Interviewer: What is the target?

Designer: A cytidine deaminase from Mycoplasmopsis, possibly just one domain of it.

Interviewer: And the site?

Designer: A patch of strands and loops, with a little helix, mixing hydrophobic and charged side chains. Every structure and outcome here is computed, and no binding has been measured.

Interviewer: The target sequence is MNKIKKLQELLPKAYCPWSKFQVAAIAVDDQGREFYGVNCENAAFPSGLCAERSAFFGSVAYGGKVGHFKELYVMASVDKPTSPCAGCRQVITEFMPDDAIVTLYGQKGDQKVVFTVKELVPMPIRAEQIK

The starting antibody Fv is VH: DVQLQESGPSLVKPSQTLSLTCSVTGDSVTGYYWSWIRKFPGNRLEYMGYVDSDGDTDYNPSLKSRISITRDTSKNQYYLDLNSVTTEDTATYYCANISRGYWGQGTLVTVSA VL: DIVLTQSPATLSVTPGNSVSLSCRASQSIYEFLHWYQQKSHESPRLLIKFADVPASGIPSRFSGSGSGTDFTLSINSVETEDFGMYFCQQSLNLPTTFGGGTKLEIK

Structure prediction before any mutation:
């Protein structure tokens, strides 16, 4: 309820004029403090920043402690839960311990997937492990 | 390191409220998802609901009018109340953090006169 | 609600042989299907997450496959401790739901 509603309020704040693909994130530290992020695109796409990184990187200036985040919530503007990209997964492992959780919501909040951080790192790689 | 343990009565009379406690050690009930699941005598498993990190709940629609899941952060416990029970509510009840793979041992609750 | 249909309901096997257990979802759940083992008087034990990822400490004779609607749990060279109930569970749609189970028993 509270996380889903907050993510839905954050989604339209994303700056995504090229893709129209909105993403919002809430990073929660071990003291329960919440740090918000939305994706921000750039005309030079590699200069854009995903919602997860926006939440984590911004948190440091406001007292967020790297390695001390226990929960991450992510919602994209599609009905299916969307997993973080490879670059965001590396950042997730820096800010969150292996047993912390990542919850991915579809935009309506009726579909949800929960991963531990340890599980999230190997998900797409299991296909690559076969290569 | 995370452990969950169910406690409560093993016998409840029809029309009464079934009340169970889950005691959690090794982690705080103020984070994650803390669920109740039950297994009926025919080996059918049913998700009942959870309480989340904000203290908000999600209930199986089949139970929504009868179920309440609450928590006490000072005791690091969360609770199940199931109202107006019938003999069809006889089951083994588990508390669990499903996504992280932690389950209690289960407690059999029999509903009979 | 997403219905998970497990088959067969009972599977009799001689230890040392290999078996496959089926779980079918009423609509696509992508890879968000998990497998549990439950022996008499025990809690469910997570075997496989996300269709094909073994849980920590699970013997290599257990493996999972499938996506979408059709999923399989395979047990290579069944051992005597493997007998019991096996359940699949979907975690995509609320409420989360379980299959009816497959009983694996000695032949």
């Amino acid at each position: 309820m509270n996380k889903i509603k907050k993510l839905q309020e954050l989604l339209p704040k994303a700056y995504c004029p090229w893709s129209k693909f909105q993403v919002a994130a809430i990073a929660v530290d071990d003291q329960g403090r919440e740090f918000y992020g939305v994706n921000c695109e750039n005309a030079a796409f590699p200069s854009g920043l995903c919602a997860e990184r926006s939440a984590f990187f911004g948190s440091v200036a406001y007292g967020g402690k790297v390695g001390h985040f226990k929960e991450l919530y992510v919602m994209a503007s599609v009905d299916k839960p969307t997993s973080p990209c490879a670059g965001c997964r590396q950042v997730i492992t820096e800010f969150m311990p292996d047993d912390a959780i990542v919850t991915l919501y579809g935009q309506k909040g009726d579909q949800k997937v929960v991963f531990t951080v340890k599980e999230l790192v190997p998900m797409p790689i299991r296909a690559e492990q076969i290569k | 390191d995370v452990q969950l343990q169910e406690s409560g009565p093993s016998l409840v009379k029809p029309s009464q409220t079934l009340s169970l406690t889950c005691s959690v050690t090794g982690d705080s009930v103020t984070g994650y998802y803390w669920s109740w699941i039950r297994k009926f005598p025919g080996n059918r498993l049913e998700y009942m609901g959870y309480v989340d990190s904000d203290g908000d709940t999600d209930y199986n629609p089949s139970l929504k009018s009868r179920i309440s899941i609450t928590r006490d952060t000072s005791k690091n416990q969360y609770y199940l109340d199931l109202n107006s029970v019938t003999t069809e509510d006889t089951a083994t009840y588990y508390c669990a953090n499903i996504s992280r793979g932690y389950w209690g041992q289960g407690t059999l609750v029999t509903v009979s006169a | 609600d997403i219905v998970l249909t497990q088959s067969p309901a009972t599977l009799s096997v001689t230890p040392g042989n290999s078996v496959s257990l089926s779980c079918r979802a009423s609509q696509s759940i992508y890879e968000f299907l998990h497998w549990y083992q439950q022996k008499s008087h025990e809690s469910p034990r997570l075997l496989i997450k996300f269709a094909d990822v073994p849980a920590s400490g699970i013997p290599s004779r257990f493996s999972g496959s499938g996506s979408g609607t059709d999923f399989t749990l395979s047990i290579n060279s069944v051992e005597t401790e493997d007998f019991g109930m096996y359940f699949c569970q979907q975690s995509l749609n609320l409420p989360t739901t379980f299959g009816g189970g497959t009983k694996l028993e000695i032949k």

Numbering runs sequentially along each chain. H: and L: mark the antibody's heavy and light chains, and unprefixed residues belong to the target. What does the first step, H:Y32→L/L:F50→S, do?

Designer: It is predicted to bind worse, so the start remains the reference, the best design so far. Originally, H:Y32 in CDR-H1 rests on I101 and makes a backbone hydrogen bond to E71, while L:F50 in CDR-L2 lies against F115 and E119. The variant cannot be placed reliably, so its contacts are unknown. Losing aromatic surface may matter, but neither change can be singled out.

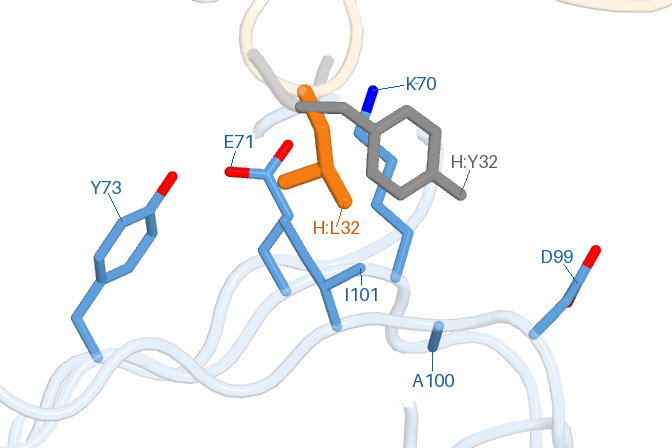
H:Y32→L near E71, Y73 and I101, with the variant laid onto the earlier pose, the old side chain gray, the new one orange and target residues blue. In every panel, a dashed line is a polar contact in that particular model; a bond that most other predictions lack is treated as absent in the text.

Interviewer: What about L:N93→M, in CDR-L3?

Designer: Predicted affinity rises, and this becomes the reference. Asparagine both touches Q111 and hydrogen-bonds to it, whereas methionine keeps only the packing. An exposed hydrogen bond often adds little because water competes for it, so a flexible, nonpolar side chain may be the better partner here.

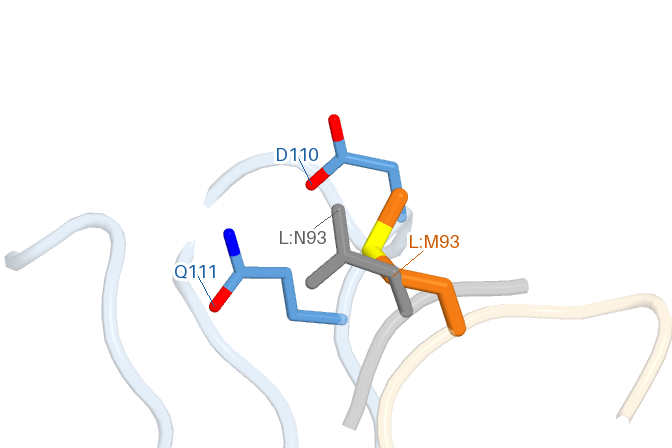
L:N93→M beside D110 and Q111.

Interviewer: And H:Y32→N/L:Y30→D?

Designer: The pair is expected to enhance affinity and is carried forward. H:N32 gives up the tyrosine's packing, by now on K70 and I101, for a hydrogen bond to Y73. In CDR-L1, L:D30 forms a salt bridge with K80, which the tyrosine only leaned on.

Elsewhere, L:L94 gains a backbone hydrogen bond with D110, and H:D27 is no longer near the similarly charged D99. Against that, H:Y33 loses its packing on I101 and H:R100 its bond to the D99 backbone. Better polar pairing plausibly helps, though the credit cannot be divided.

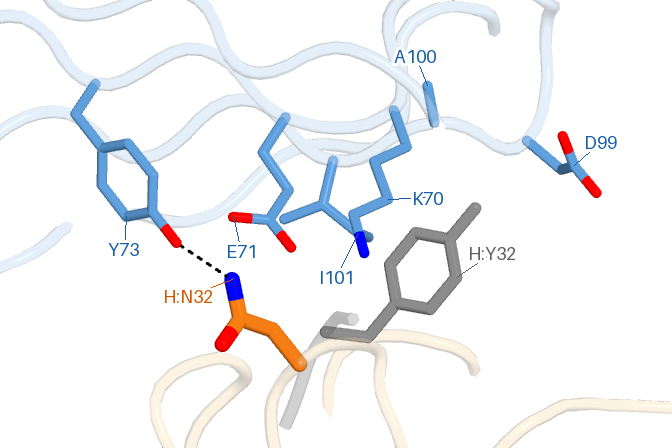
H:Y32→N with K70, E71, Y73 and I101.

Interviewer: How does H:S99→V/L:L94→I fare?

Designer: It is predicted to bind better and becomes the reference. H:V99 in CDR-H3 sits on V114 as the serine does, but offers that hydrophobic residue a nonpolar partner. L:I94 keeps the backbone bond and packing with D110 and also reaches K112. H:R100 regains its bond to the D99 backbone. Either change could be responsible.

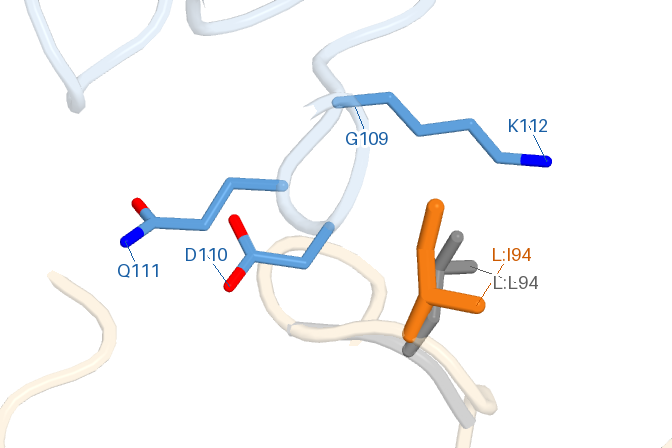
L:L94→I beside D110, Q111 and K112.

Interviewer: What happens with H:N32→F alone?

Designer: Predicted affinity falls sharply, so it is dropped. The ring lies against E71 and I101 but cannot make the hydrogen bond to Y73. This spot seems to favor a small polar group over added bulk, perhaps partly because a ring shields the E71 carboxylate from water.

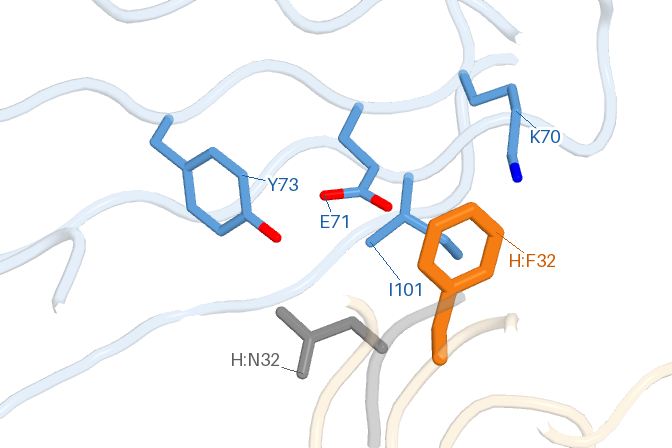
H:N32→F among K70, E71, Y73 and I101.

Interviewer: And combined, as H:N32→F/L:D52→S?

Designer: That is expected to be a weaker binder than the reference, which stands. Phenylalanine again trades the Y73 bond for contact with I101, and H:Y50 loses its hydrogen bond to K112. Position L:52, in CDR-L2, has no consistent contact with the target as either residue, so the heavy-chain change is the likelier cause.

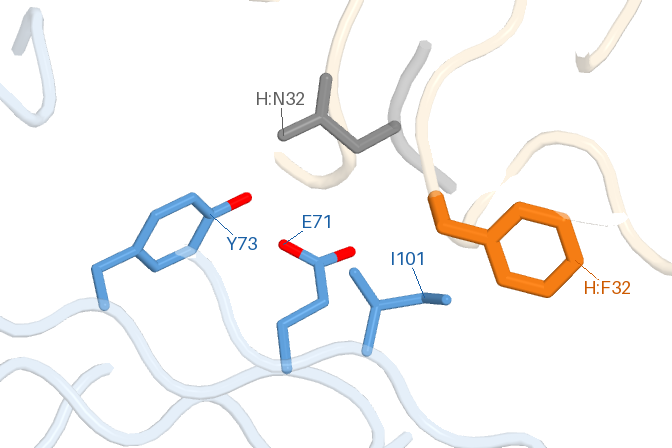
H:N32→F with E71, Y73 and I101.

Interviewer: What of L:F32→L/L:S91→L?

Designer: It is predicted to be very damaging and is not kept. L:L32 in CDR-L1 still meets V113, as the phenylalanine does. L:L91 in CDR-L3 grazes K112 and V113, where serine grazes only K112, and L:L92 picks up Q111. These contacts do not explain the drop. A flat ring may fit V113 better, or the larger residue at L:91 may disturb the loops.

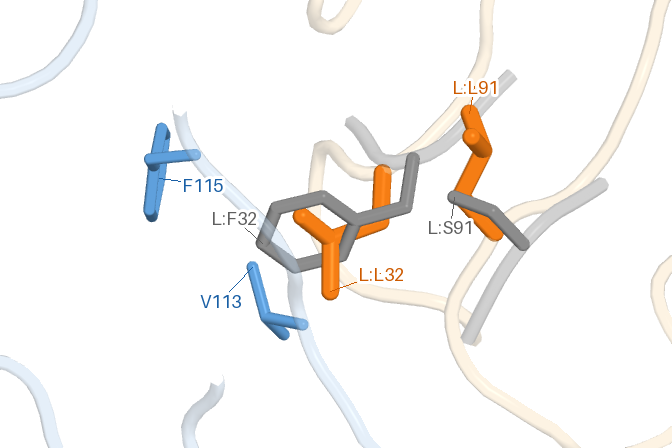
L:F32→L/L:S91→L with V113 and F115.

Interviewer: How about H:R100→F/L:F32→Y?

Designer: It is predicted to bind far worse, leaving the reference in place. H:R100 in CDR-H3 forms a salt bridge with D99, bonds to its backbone and lies along I101. Phenylalanine retains none of that. Nearby, H:N32 loses its Y73 bond, H:Y33 shifts from V114 toward E71 and Y73, and H:D27 again approaches the negative D99. L:Y32 still rests on V113, so losing the arginine is the more plausible cause, although it is not isolated.

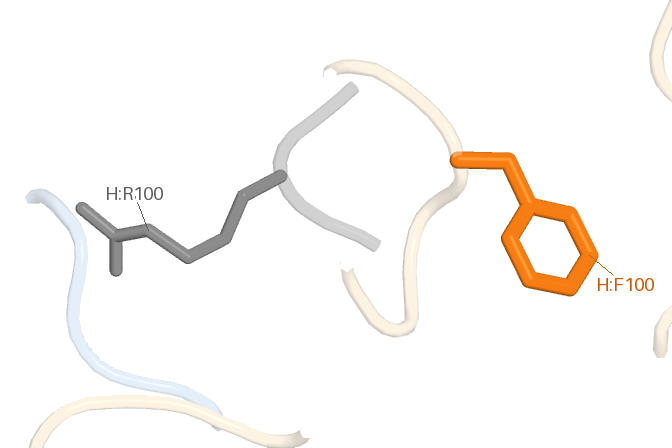
H:R100→F, with the old binder laid onto the new pose and no target residue close enough to be drawn.

Interviewer: And H:D56→W/L:S91→R?

Designer: This is predicted to be advantageous and becomes the reference. In CDR-H2, aspartate only brushes M1 and N2 at the target's N-terminus, while the broad tryptophan ring settles against both. L:R91 makes just glancing contact with K112 and V113, little more than serine does. The tryptophan makes the visible difference, but that does not show it causes the gain.

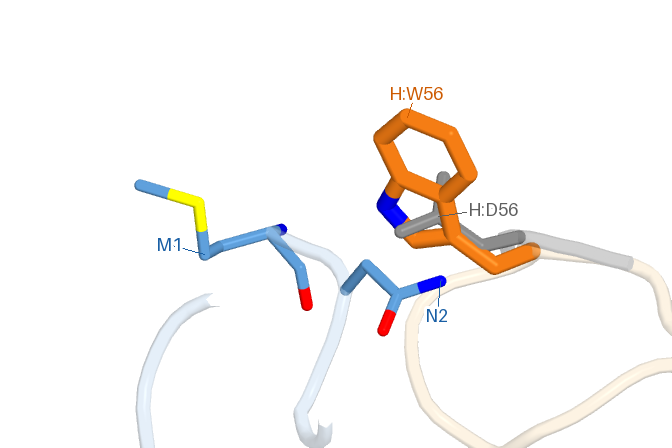
H:D56→W beside M1 and N2.

Interviewer: What does H:Y33→N/L:M93→L do?

Designer: It is expected to reduce affinity greatly and is discarded. H:Y33 in CDR-H1 spans I101, K112 and V114 and hydrogen-bonds to T103. The much shorter asparagine scarcely reaches I101. H:W56 also loses contact with M1, and H:V99 with I101. Since L:L93 preserves the packing on Q111, the missing tyrosine probably accounts for most of the loss.

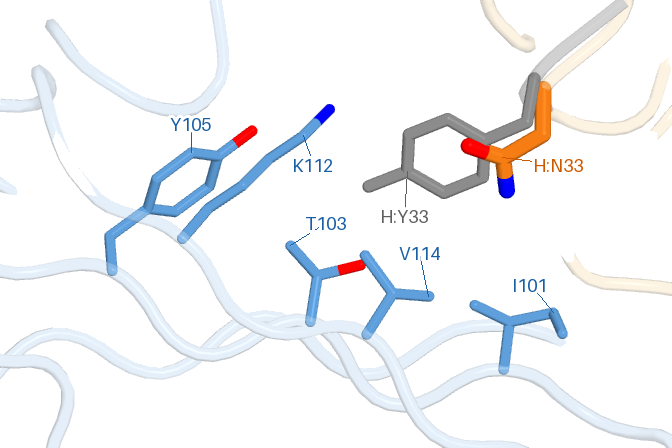
H:Y33→N with I101, T103, K112 and V114.

Interviewer: Then L:R91→Q/L:L92→E?

Designer: Predicted affinity falls steeply, and the reference holds. L:Q91 gains a hydrogen bond to the V114 backbone, and L:E92 keeps the backbone bond with K112. But the leucine's packing on P81 disappears. Putting a carboxylate beside that nonpolar ring may be costly, as may removing the arginine.

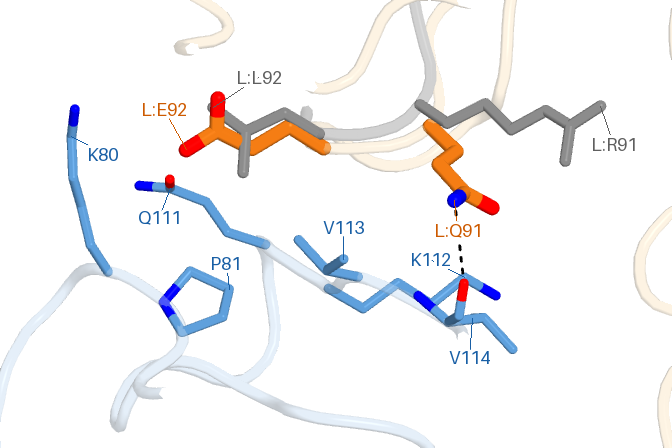
L:R91→Q/L:L92→E near P81, K112, V113 and V114.

Interviewer: And at the same positions, L:R91→K/L:L92→I?

Designer: It is expected to be a weaker binder, so it is set aside. Lysine skims K112 and V113 just as arginine does. Isoleucine keeps the K112 backbone bond but leans on V113 instead of P81. Both variants at these positions lose P81, suggesting that leucine's shape matters, but both also replace the arginine.

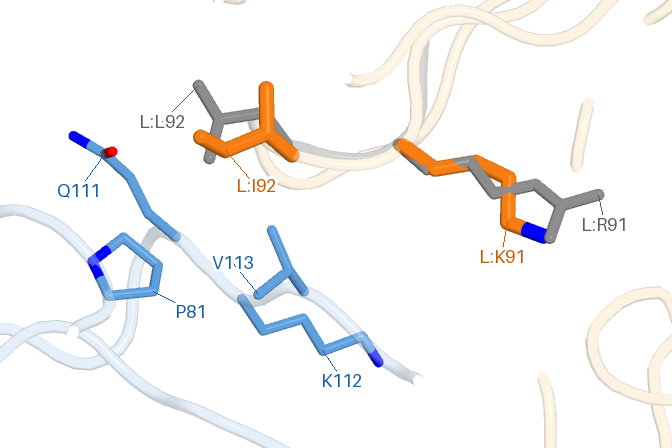
L:R91→K/L:L92→I near P81, K112 and V113.

Interviewer: How does H:N32→F do on the current reference?

Designer: It is predicted to bind worse here too and is not adopted. The ring touches K70, E71 and I101, but the Y73 bond goes, and both H:V99 and H:R100 lose their packing on I101. Its new contacts seem to come at its neighbors' expense.

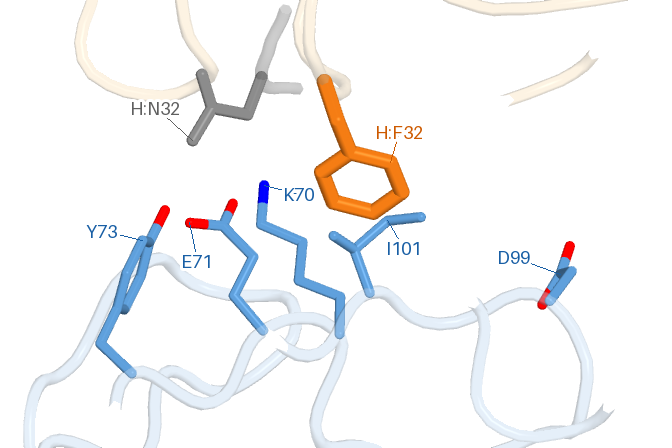
H:N32→F with K70, E71, Y73, D99 and I101.

Interviewer: What about H:W56→D/L:I94→L?

Designer: It is predicted to be tolerated, with about the same affinity, and the reference stays. H:D56 only brushes N2, though H:D58 now contacts M1, perhaps compensating. L:L94 makes the same contacts with D110 and K112 as isoleucine. Unless the changes offset each other, neither the tryptophan nor the isoleucine looks essential. That hints that their earlier partners, L:R91 and H:V99, contribute to the predicted gains.

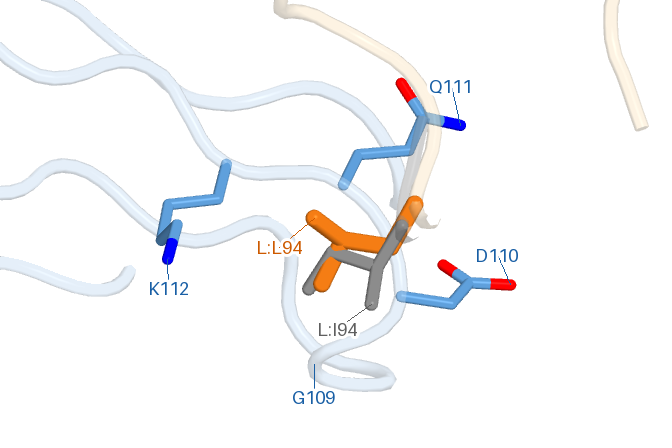
L:I94→L beside D110, Q111 and K112.

Interviewer: Which design comes out best overall?

Designer: The one carrying H:Y32→N/H:D56→W/H:S99→V and L:Y30→D/L:S91→R/L:N93→M/L:L94→I. It is predicted to bind far better than the start, with a confidently modelled interface.

Its sequence is VH: DVQLQESGPSLVKPSQTLSLTCSVTGDSVTGNYWSWIRKFPGNRLEYMGYVDSDGWTDYNPSLKSRISITRDTSKNQYYLDLNSVTTEDTATYYCANIVRGYWGQGTLVTVSA VL: DIVLTQSPATLSVTPGNSVSLSCRASQSIDEFLHWYQQKSHESPRLLIKFADVPASGIPSRFSGSGSGTDFTLSINSVETEDFGMYFCQQRLMIPTTFGGGTKLEIK

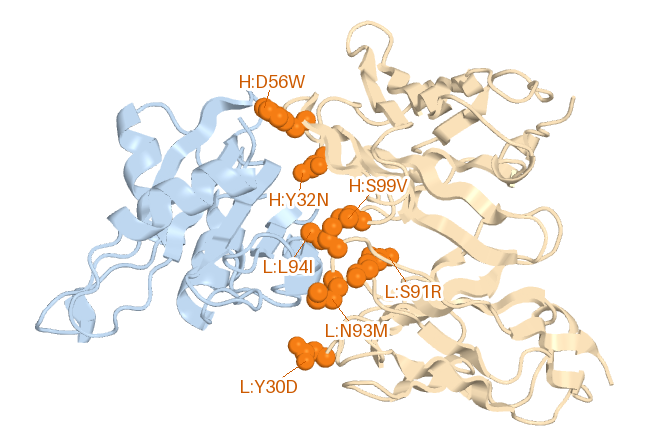
The whole final complex, with the target pale blue, the binder pale orange and the side chains that differ from the start as orange spheres.

Interviewer: So what does this target want from a binder?

Designer: The predictions favor nonpolar cover over the strands, with matched polar groups around it. That means tyrosine at H:33 to span I101 and V114 and bond to T103, valine at H:99, and phenylalanine at L:32 and L:50 against V113 and F115. Around these, they favor arginine at H:100 for D99, aspartate at L:30 for K80, and a small polar asparagine at H:32 for Y73.

CDR-L3 does best with arginine at L:91, for reasons the contacts leave unclear, leucine at L:92 on P81 and methionine at L:93 on Q111, while its backbone bonds to D110 and K112. H:56 and L:94 appear more permissive.

The clearest thing to avoid is phenylalanine at H:32. With less certainty, because those changes come in pairs, the predictions also disfavor shrinking H:Y33, removing the charge of H:R100, and replacing L:F32, L:F50 or L:L92.